The target was the ribosomal processing cysteine protease Prp from Eubacteriales.

Target sequence: MIKAVIYHNKDGKIKGFKVKGHAGFGTAGNDIVCAAVSAVVYTALGGLDELAGFRNFVERDGYMECHVPDGLNETESYIADIILKTMVIGLRQIEADYSEYIQLRFKEV

Starting nanobody, numbered sequentially along the chain: QVQLVESGGGLVQAGGSLRLSCAASGFTYRIYEDAWYRQAPGKEREWVAAINLLGDTIKYADSVKGRFTISRDNAKNTVYLQMNSLKPEDTAVYYCYVESFAVYWGQGTQVTVSA

In silico complex, binder last:
Amino acid sequence: MIKAVIYHNKDGKIKGFKVKGHAGFGTAGNDIVCAAVSAVVYTALGGLDELAGFRNFVERDGYMECHVPDGLNETESYIADIILKTMVIGLRQIEADYSEYIQLRFKEV
Amino acid sequence: QVQLVESGGGLVQAGGSLRLSCAASGFTYRIYEDAWYRQAPGKEREWVAAINLLGDTIKYADSVKGRFTISRDNAKNTVYLQMNSLKPEDTAVYYCYVESFAVYWGQGTQVTVSA
């Protein structure tokens, strides 16, 4: 099962996320749920880099973690929040169709 | 500013009924899930019931199945918990919970069921 945790502040702005595990839908390299989650997450990371100007993430086997830095200006912060909310929309759509293989959770920080 | 306001709590005799309401305001984004939680004195907060945006996925804790009904009125941005056949062990503070791109909690409403 893939476990995704979205971190947000009290105002509802997304401050970071973690994604870990494997969906277990198929064999390694043929798991369409893992492929879908990867596509959504990596697209968001690319957007953060190209459009919000930061690359604050750590990646290792079966694990991804991203943090929104505190020093963003108002425009960068807004862009980052929209990109991450778009990522959440994608993850929710995957969860709706594959609820046994991915779990999306939210935590206030 | 997002606000969740619970109402409808109170004191009731065992076997009685109450209807809780949770009015949501200040949301700019779609609400994906509404739920009720409760916390009895000296215990951890526990999940009671949940309903999705469309109202077509509804779940209950085993302890309340057949007695409680969760529903929503999307026009009023309000979720309800109809509690029937109340027992003293249902005594708790009941919290509204809303999930969007973040999670939000109400301040809670007291339900007291006397023997």
């Amino acid at each position: 099962m893939i476990k995704a945790v979205i971190y947000h502040n009290k105002d509802g702005k997304i401050k970071g996320f973690k994604v870990k595990g494997h969906a277990g839908f198929g064999t390694a390299g043929n798991d369409i749920v893992c492929a879908a989650v990867s596509a959504v997450v990596y697209t968001a990371l690319g957007g953060l880099d190209e459009l919000a100007g930061f690359r604050n993430f750590v990646e290792r086997d079966g694990y991804m973690e991203c943090h929104v830095p505190d020093g963003l200006n108002e425009t960068e912060s807004y862009i980052a929040d929209i990109i991450l909310k778009t990522m959440v929309i994608g993850l929710r759509q995957i969860e709706a169709d594959y609820s046994e293989y991915i779990q999306l959770r939210f935590k206030e920080v | 500013q997002v606000q969740l306001v619970e109402s409808g709590g109170g004191l009731v005799q065992a076997g009685g009924s109450l209807r809780l309401s949770c009015a949501a305001s200040g949301f700019t984004y779609r609400i994906y899930e509404d739920a009720w939680y409760r916390q009895a004195p000296g215990k951890e907060r526990e999940w009671v019931a949940a309903i999705n945006l469309l109202g077509d996925t509804i779940k209950y804790a085993d302890s309340v199945k057949g007695r409680f009904t969760i529903s929503r009125d999307n026009a009023k941005n309000t979720v309800y918990l109809q509690m029937n056949s109340l027992k003293p062990e249902d005594t708790a503070v009941y919290y509204c919970y809303v999930e969007s791109f973040a999670v939000y909690w109400g301040q809670g409403t007291q339900v007291t069921v006397s023997a």

All structures, and all verdicts on whether binding rose, fell or held, came from computation rather than measurement.

## Design 1

Y29F and Y32N, both in CDR1, were predicted to be severely damaging, and the starting nanobody remained the parent. Y29 had rested against target K85, and Y32 against target R92. The variant could not be placed reliably on the target, so the effects of the two substitutions could not be separated.

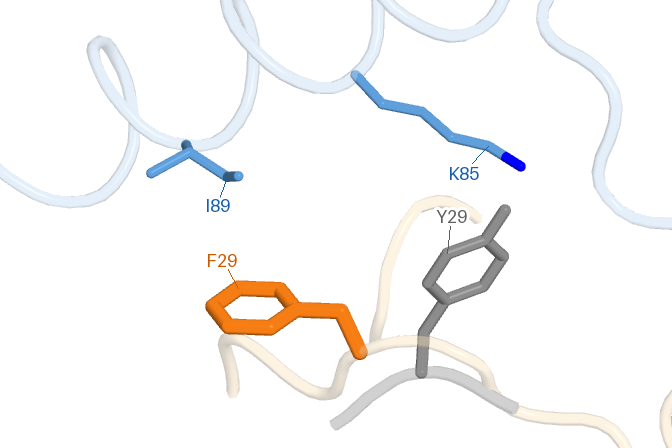
Y29F near target K85 and I89, with the old side chain gray, the new one orange and target residues blue. Only one of the repeated predictions is pictured each time, with dashes for its possible hydrogen bonds; only those that persist from model to model count as bonds in the text.

## Design 2

With Y29R, Y32M and F101L, predicted affinity fell sharply, and no dependable complex emerged. The parent's F101, in CDR3, lay against helical target residues K85, V88 and I89. Three aromatic rings had gone at once, and R29 may also have brought a positive charge close to target K85.

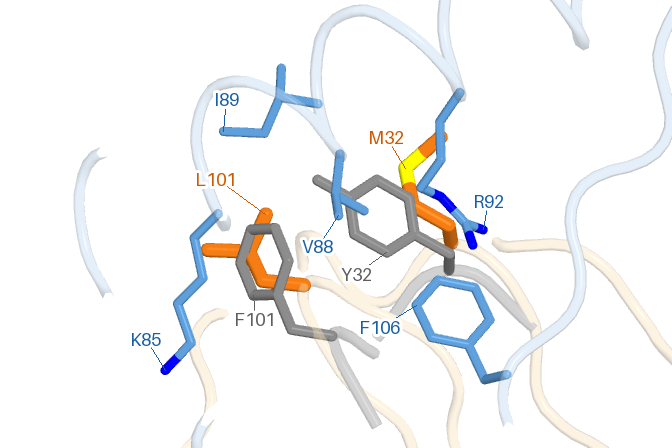
F101L and Y32M with target K85, V88, I89, R92 and F106.

## Design 3

F101M alone scored far below the parent, leaving the binding mode uncertain. Methionine is hydrophobic, but its flexible chain probably could not replace a broad, rigid ring against target V88, I89 and the aliphatic part of K85.

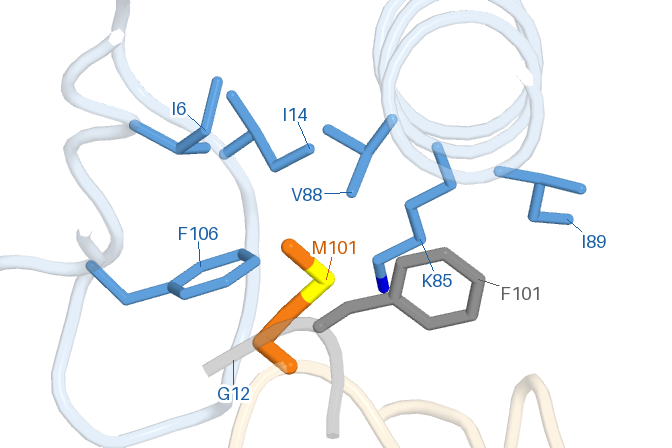
F101M among target I6, G12, I14, K85, V88, I89 and F106.

## Design 4

The CDR2 substitutions L54R and G55W were predicted to improve binding, and this design became the parent. Neither original residue had held a lasting contact. Now W55 lay against helical target residues Q93 and A96, while R54 only grazed Q93. The surface covered by the indole ring was the likelier source of the gain, though neither substitution was tested alone.

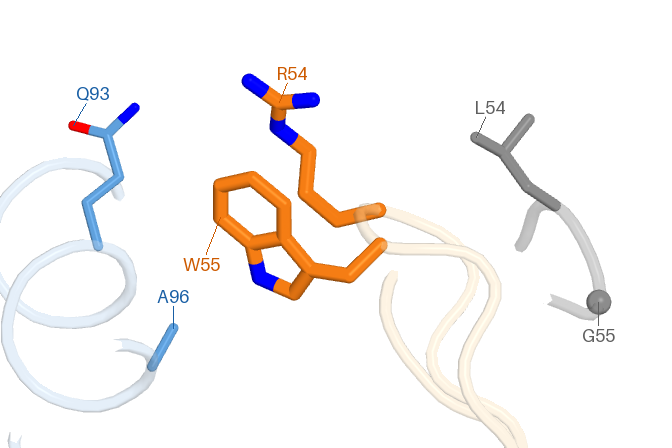
G55W and L54R near target Q93 and A96, with the old binder superimposed on the new pose.

## Design 5

W55R with F101L scored below the parent. R55 gave up the tryptophan's contacts with target Q93 and A96 and merely brushed target S99. L101 still met target K85, V88 and I89, and binder Y104 gained a contact with target G12. Leucine could therefore occupy the phenylalanine's site here, and the decline may have reflected the loss of either ring or both.

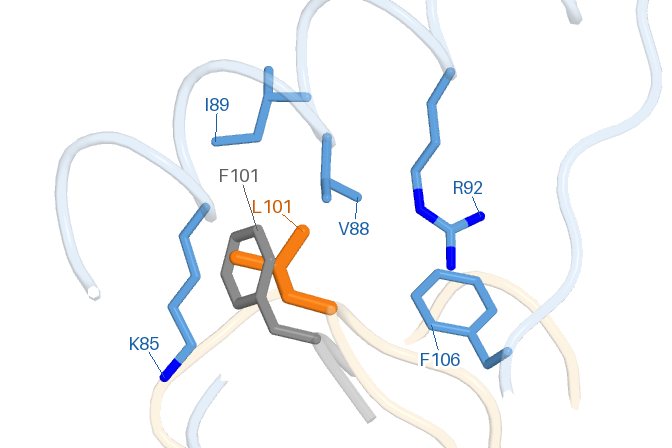
F101L with target K85, V88, I89, R92 and F106.

## Design 6

W55N, A102N and V103M together were predicted to impair binding badly, and gave no reliable pose. In the parent's CDR3, A102 sat against H8 on a target strand, while V103 made a backbone hydrogen bond to H8 and touched target F106. Larger side chains may have crowded this close approach, and N55 lacked the tryptophan's broad surface.

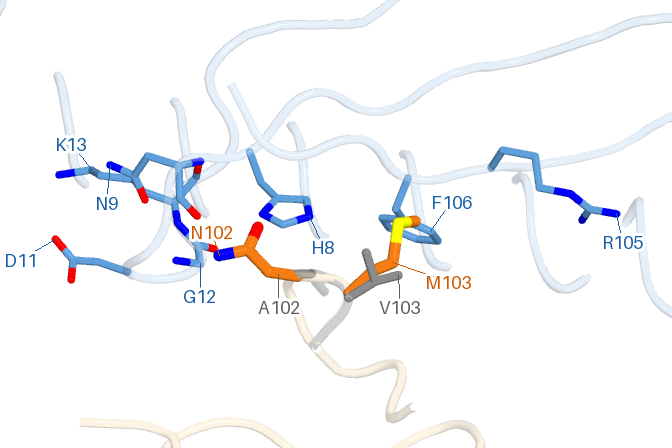
V103M and A102N, overlaid on the earlier design's pose, near target H8, N9, D11, G12, K13, R105 and F106.

## Design 7

Predicted affinity rose with Y29F, R30P and S100D, and all three were carried forward. F29 still rested on target K85, D100 kept the backbone hydrogen bond to target R92, and P30, like R30, made no persistent contact. The contacts thus did not explain the gain. Removing an arginine and adding an aspartate may have suited this basic patch, or proline may have stiffened CDR1.

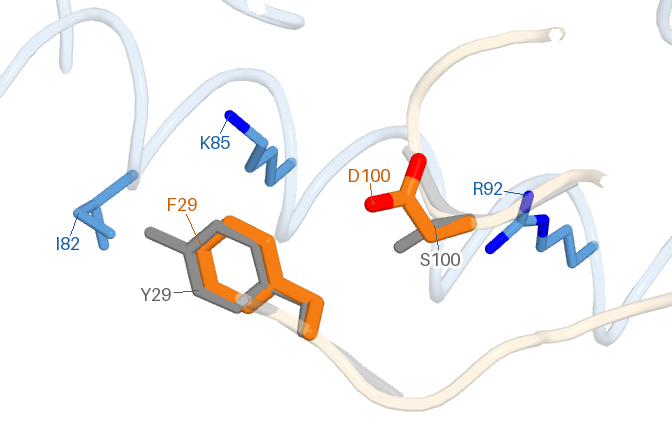
Y29F and S100D beside target I82, K85 and R92.

## Design 8

Y32F with A102P was predicted to be highly damaging, and the complex could no longer be modelled with confidence. F32 retained the ring that had met target R92 but lacked the hydroxyl. Proline at 102 constrained the backbone where CDR3 met target H8. Either could have been responsible.

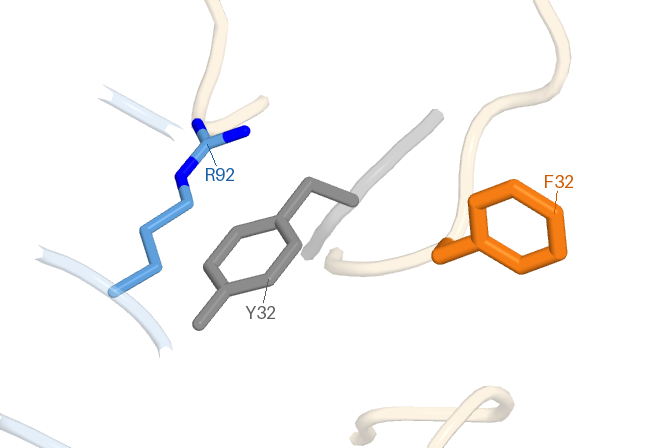
Y32F and target R92, with the variant superimposed on the earlier design's pose.

## Design 9

Y32Q on its own lowered predicted affinity steeply, with no convincing pose. An aromatic face can lie along an arginine side chain and interact with its positive charge. Glutamine could offer hydrogen bonds but no such face to target R92.

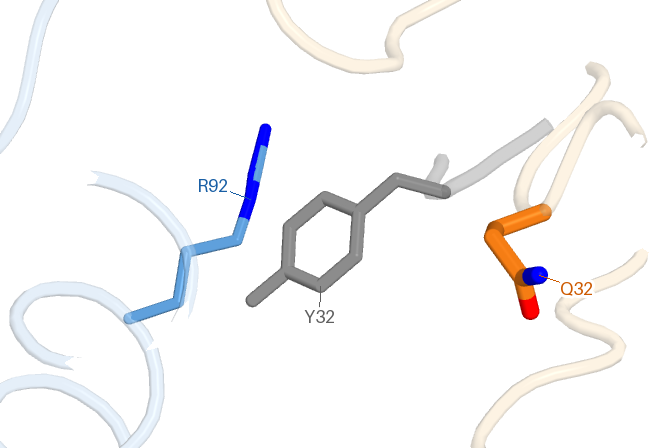
Y32Q beside target R92.

## Design 10

Y32T scored far below the parent and also left the pose unresolved. Threonine kept a hydroxyl, but on a short, branched side chain that probably could not cover target R92 as tyrosine had.

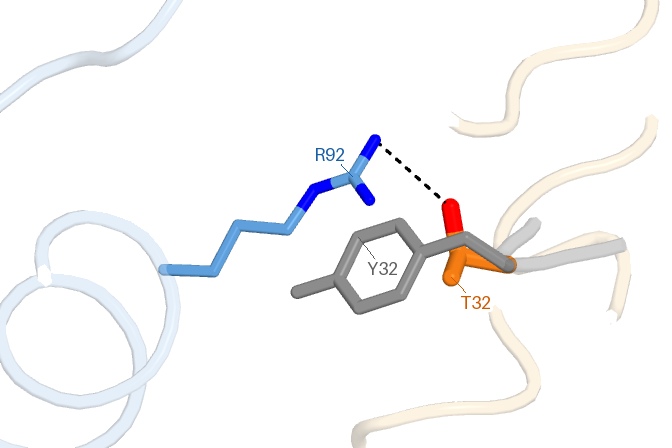
Y32T next to target R92.

## Design 11

Combining Y32D, E99W and D100W was predicted to weaken binding greatly, and no trustworthy complex formed. All three parent residues had engaged target R92: Y32 through packing, E99 through a salt bridge and D100 through a backbone hydrogen bond. E99 had also touched target F106. An aspartate at 32 apparently could not compensate for losing that ring and salt bridge while two bulky residues entered CDR3.

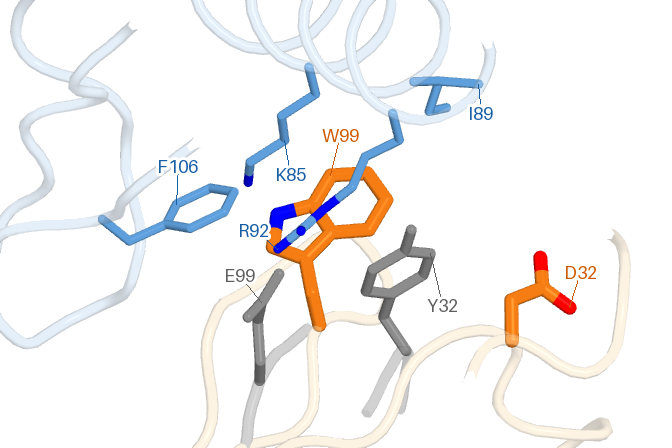
E99W and Y32D with target K85, I89, R92 and F106.

## Design 12

For F29Y, Y32R and W55Y, predicted affinity dropped far below the parent's. Y29 preserved the contact with target K85, but R32 held no stable contact, perhaps because target R92 repelled it. The smaller ring of Y55 reached target A96 but no longer Q93. These losses suggested that positions 32 and 55 mattered more here than 29.

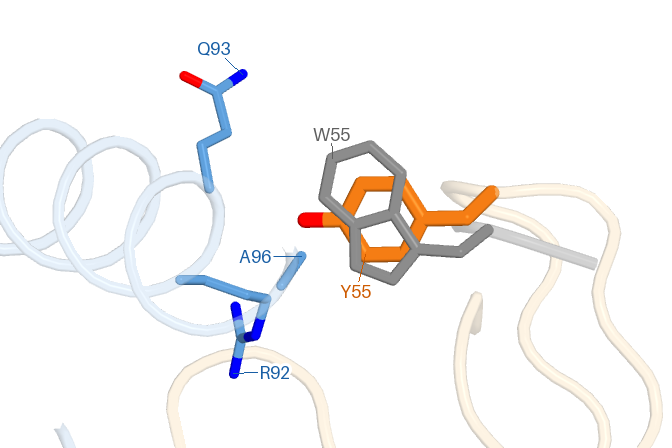
W55Y near target R92, Q93 and A96.

## Design 13

A102L and Y104W were predicted to be very damaging, with no well-defined pose. A102 had sat against target H8, whereas Y104 had only skimmed the target loop at K10, D11 and G12. Both substitutions added bulk, possibly more than this edge of the interface could accommodate.

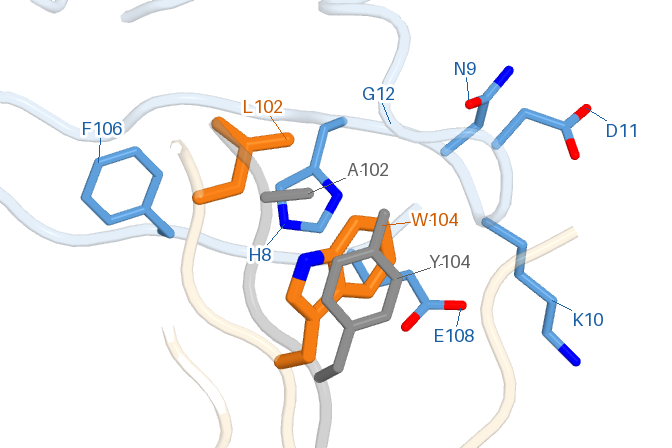
A102L and Y104W near target H8, N9, K10, D11, G12, F106 and E108.

## Design 14

V103A was predicted to be advantageous and was kept in the new parent. A103 retained the backbone hydrogen bond to target H8 while losing the valine's contact with target F106. That contact was evidently dispensable, and the smaller side chain may have let CDR3 settle more comfortably against the strand.

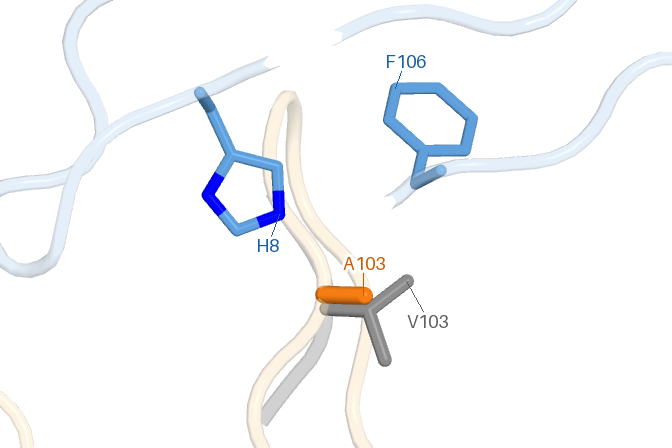
V103A with target H8 and F106.

## Design 15

F101L, A102R and Y104T together scored far below the parent and could not be positioned reliably. The parent's A102 now touched target G12 as well as H8, probably leaving little room for arginine. The variant also lacked the F101 ring on the target helix and the Y104 ring near the target loop, so the cause remained ambiguous.

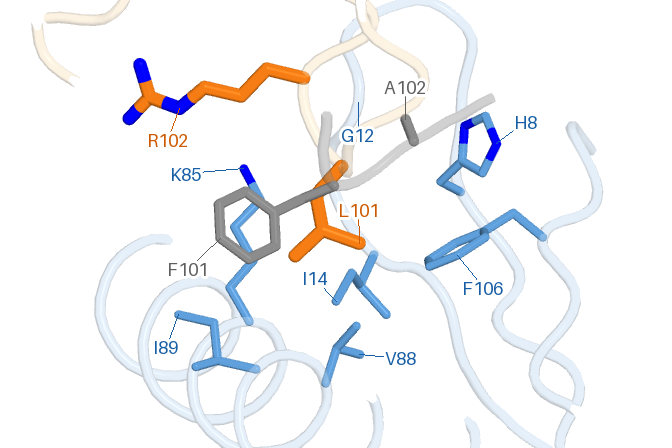
F101L and A102R among target H8, G12, I14, K85, V88, I89 and F106.

## Design 16

Y32F with F101L was predicted to impair binding severely, and no credible pose remained. Both substitutions were conservative, but they altered the residues facing target R92 and the neighboring K85, V88 and I89 at the same time. Losing the hydroxyl, the ring or both may have been enough to unsettle the interface.

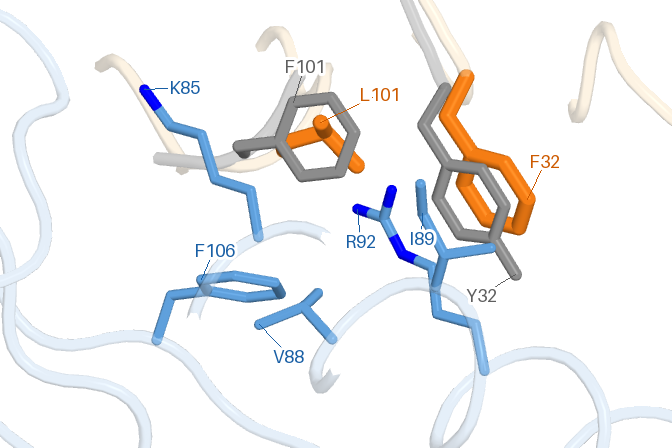
F101L and Y32F with target K85, V88, I89, R92 and F106.

## Design 17

A103Y sent predicted affinity sharply down and left the binding mode in doubt. A tyrosine was probably too large to let the backbone keep its hydrogen bond to target H8, consistent with alanine having scored above valine.

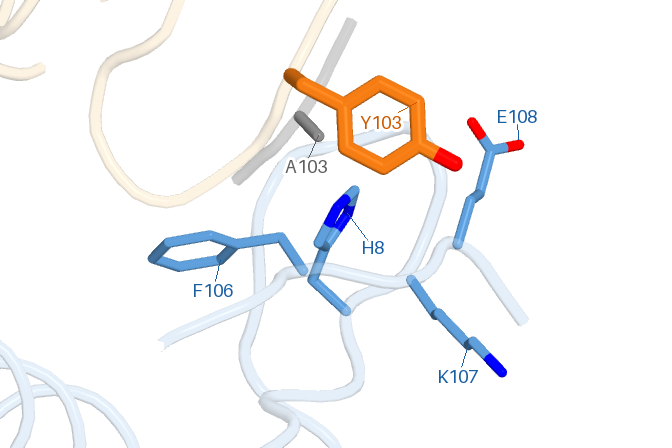
A103Y near target H8, F106, K107 and E108.

## Final design

Design 14 was the best overall, carrying Y29F, R30P, L54R, G55W, S100D and V103A. It scored far above the starting nanobody, and its interface was predicted with moderate confidence.

Final sequence: QVQLVESGGGLVQAGGSLRLSCAASGFTFPIYEDAWYRQAPGKEREWVAAINLRWDTIKYADSVKGRFTISRDNAKNTVYLQMNSLKPEDTAVYYCYVEDFAAYWGQGTQVTVSA

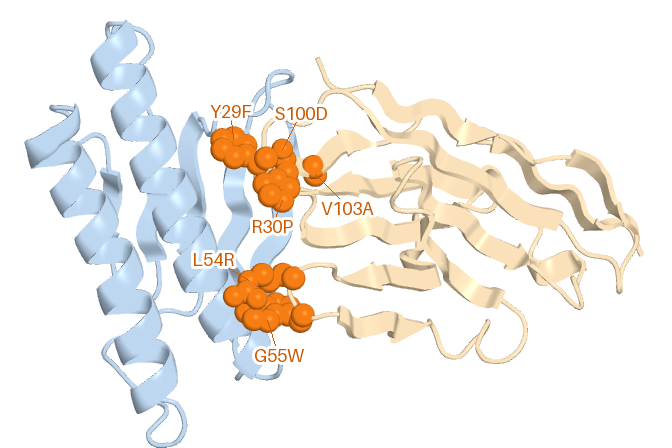
The final complex, with the target pale blue, the binder pale orange and side chains that differ from the start as orange spheres.

## What the predictions favored

Along the target helix, the predictions favored aromatic side chains on the binder: F101 against K85, V88 and I89, phenylalanine or tyrosine at 29 against K85, and W55 against Q93 and A96. Target R92 was best served by the Y32 ring, the E99 salt bridge and a backbone hydrogen bond from position 100, where aspartate was part of a predicted improvement. At target H8, the predictions favored small residues, with alanine at binder positions 102 and 103 and a backbone hydrogen bond from 103.

They argued against replacing binder Y32 or F101 and against bulk at 103, each on the evidence of single substitutions. Designs that enlarged 102 or replaced W55 or E99 also scored lower, but always carried other substitutions, so those cautions were less certain.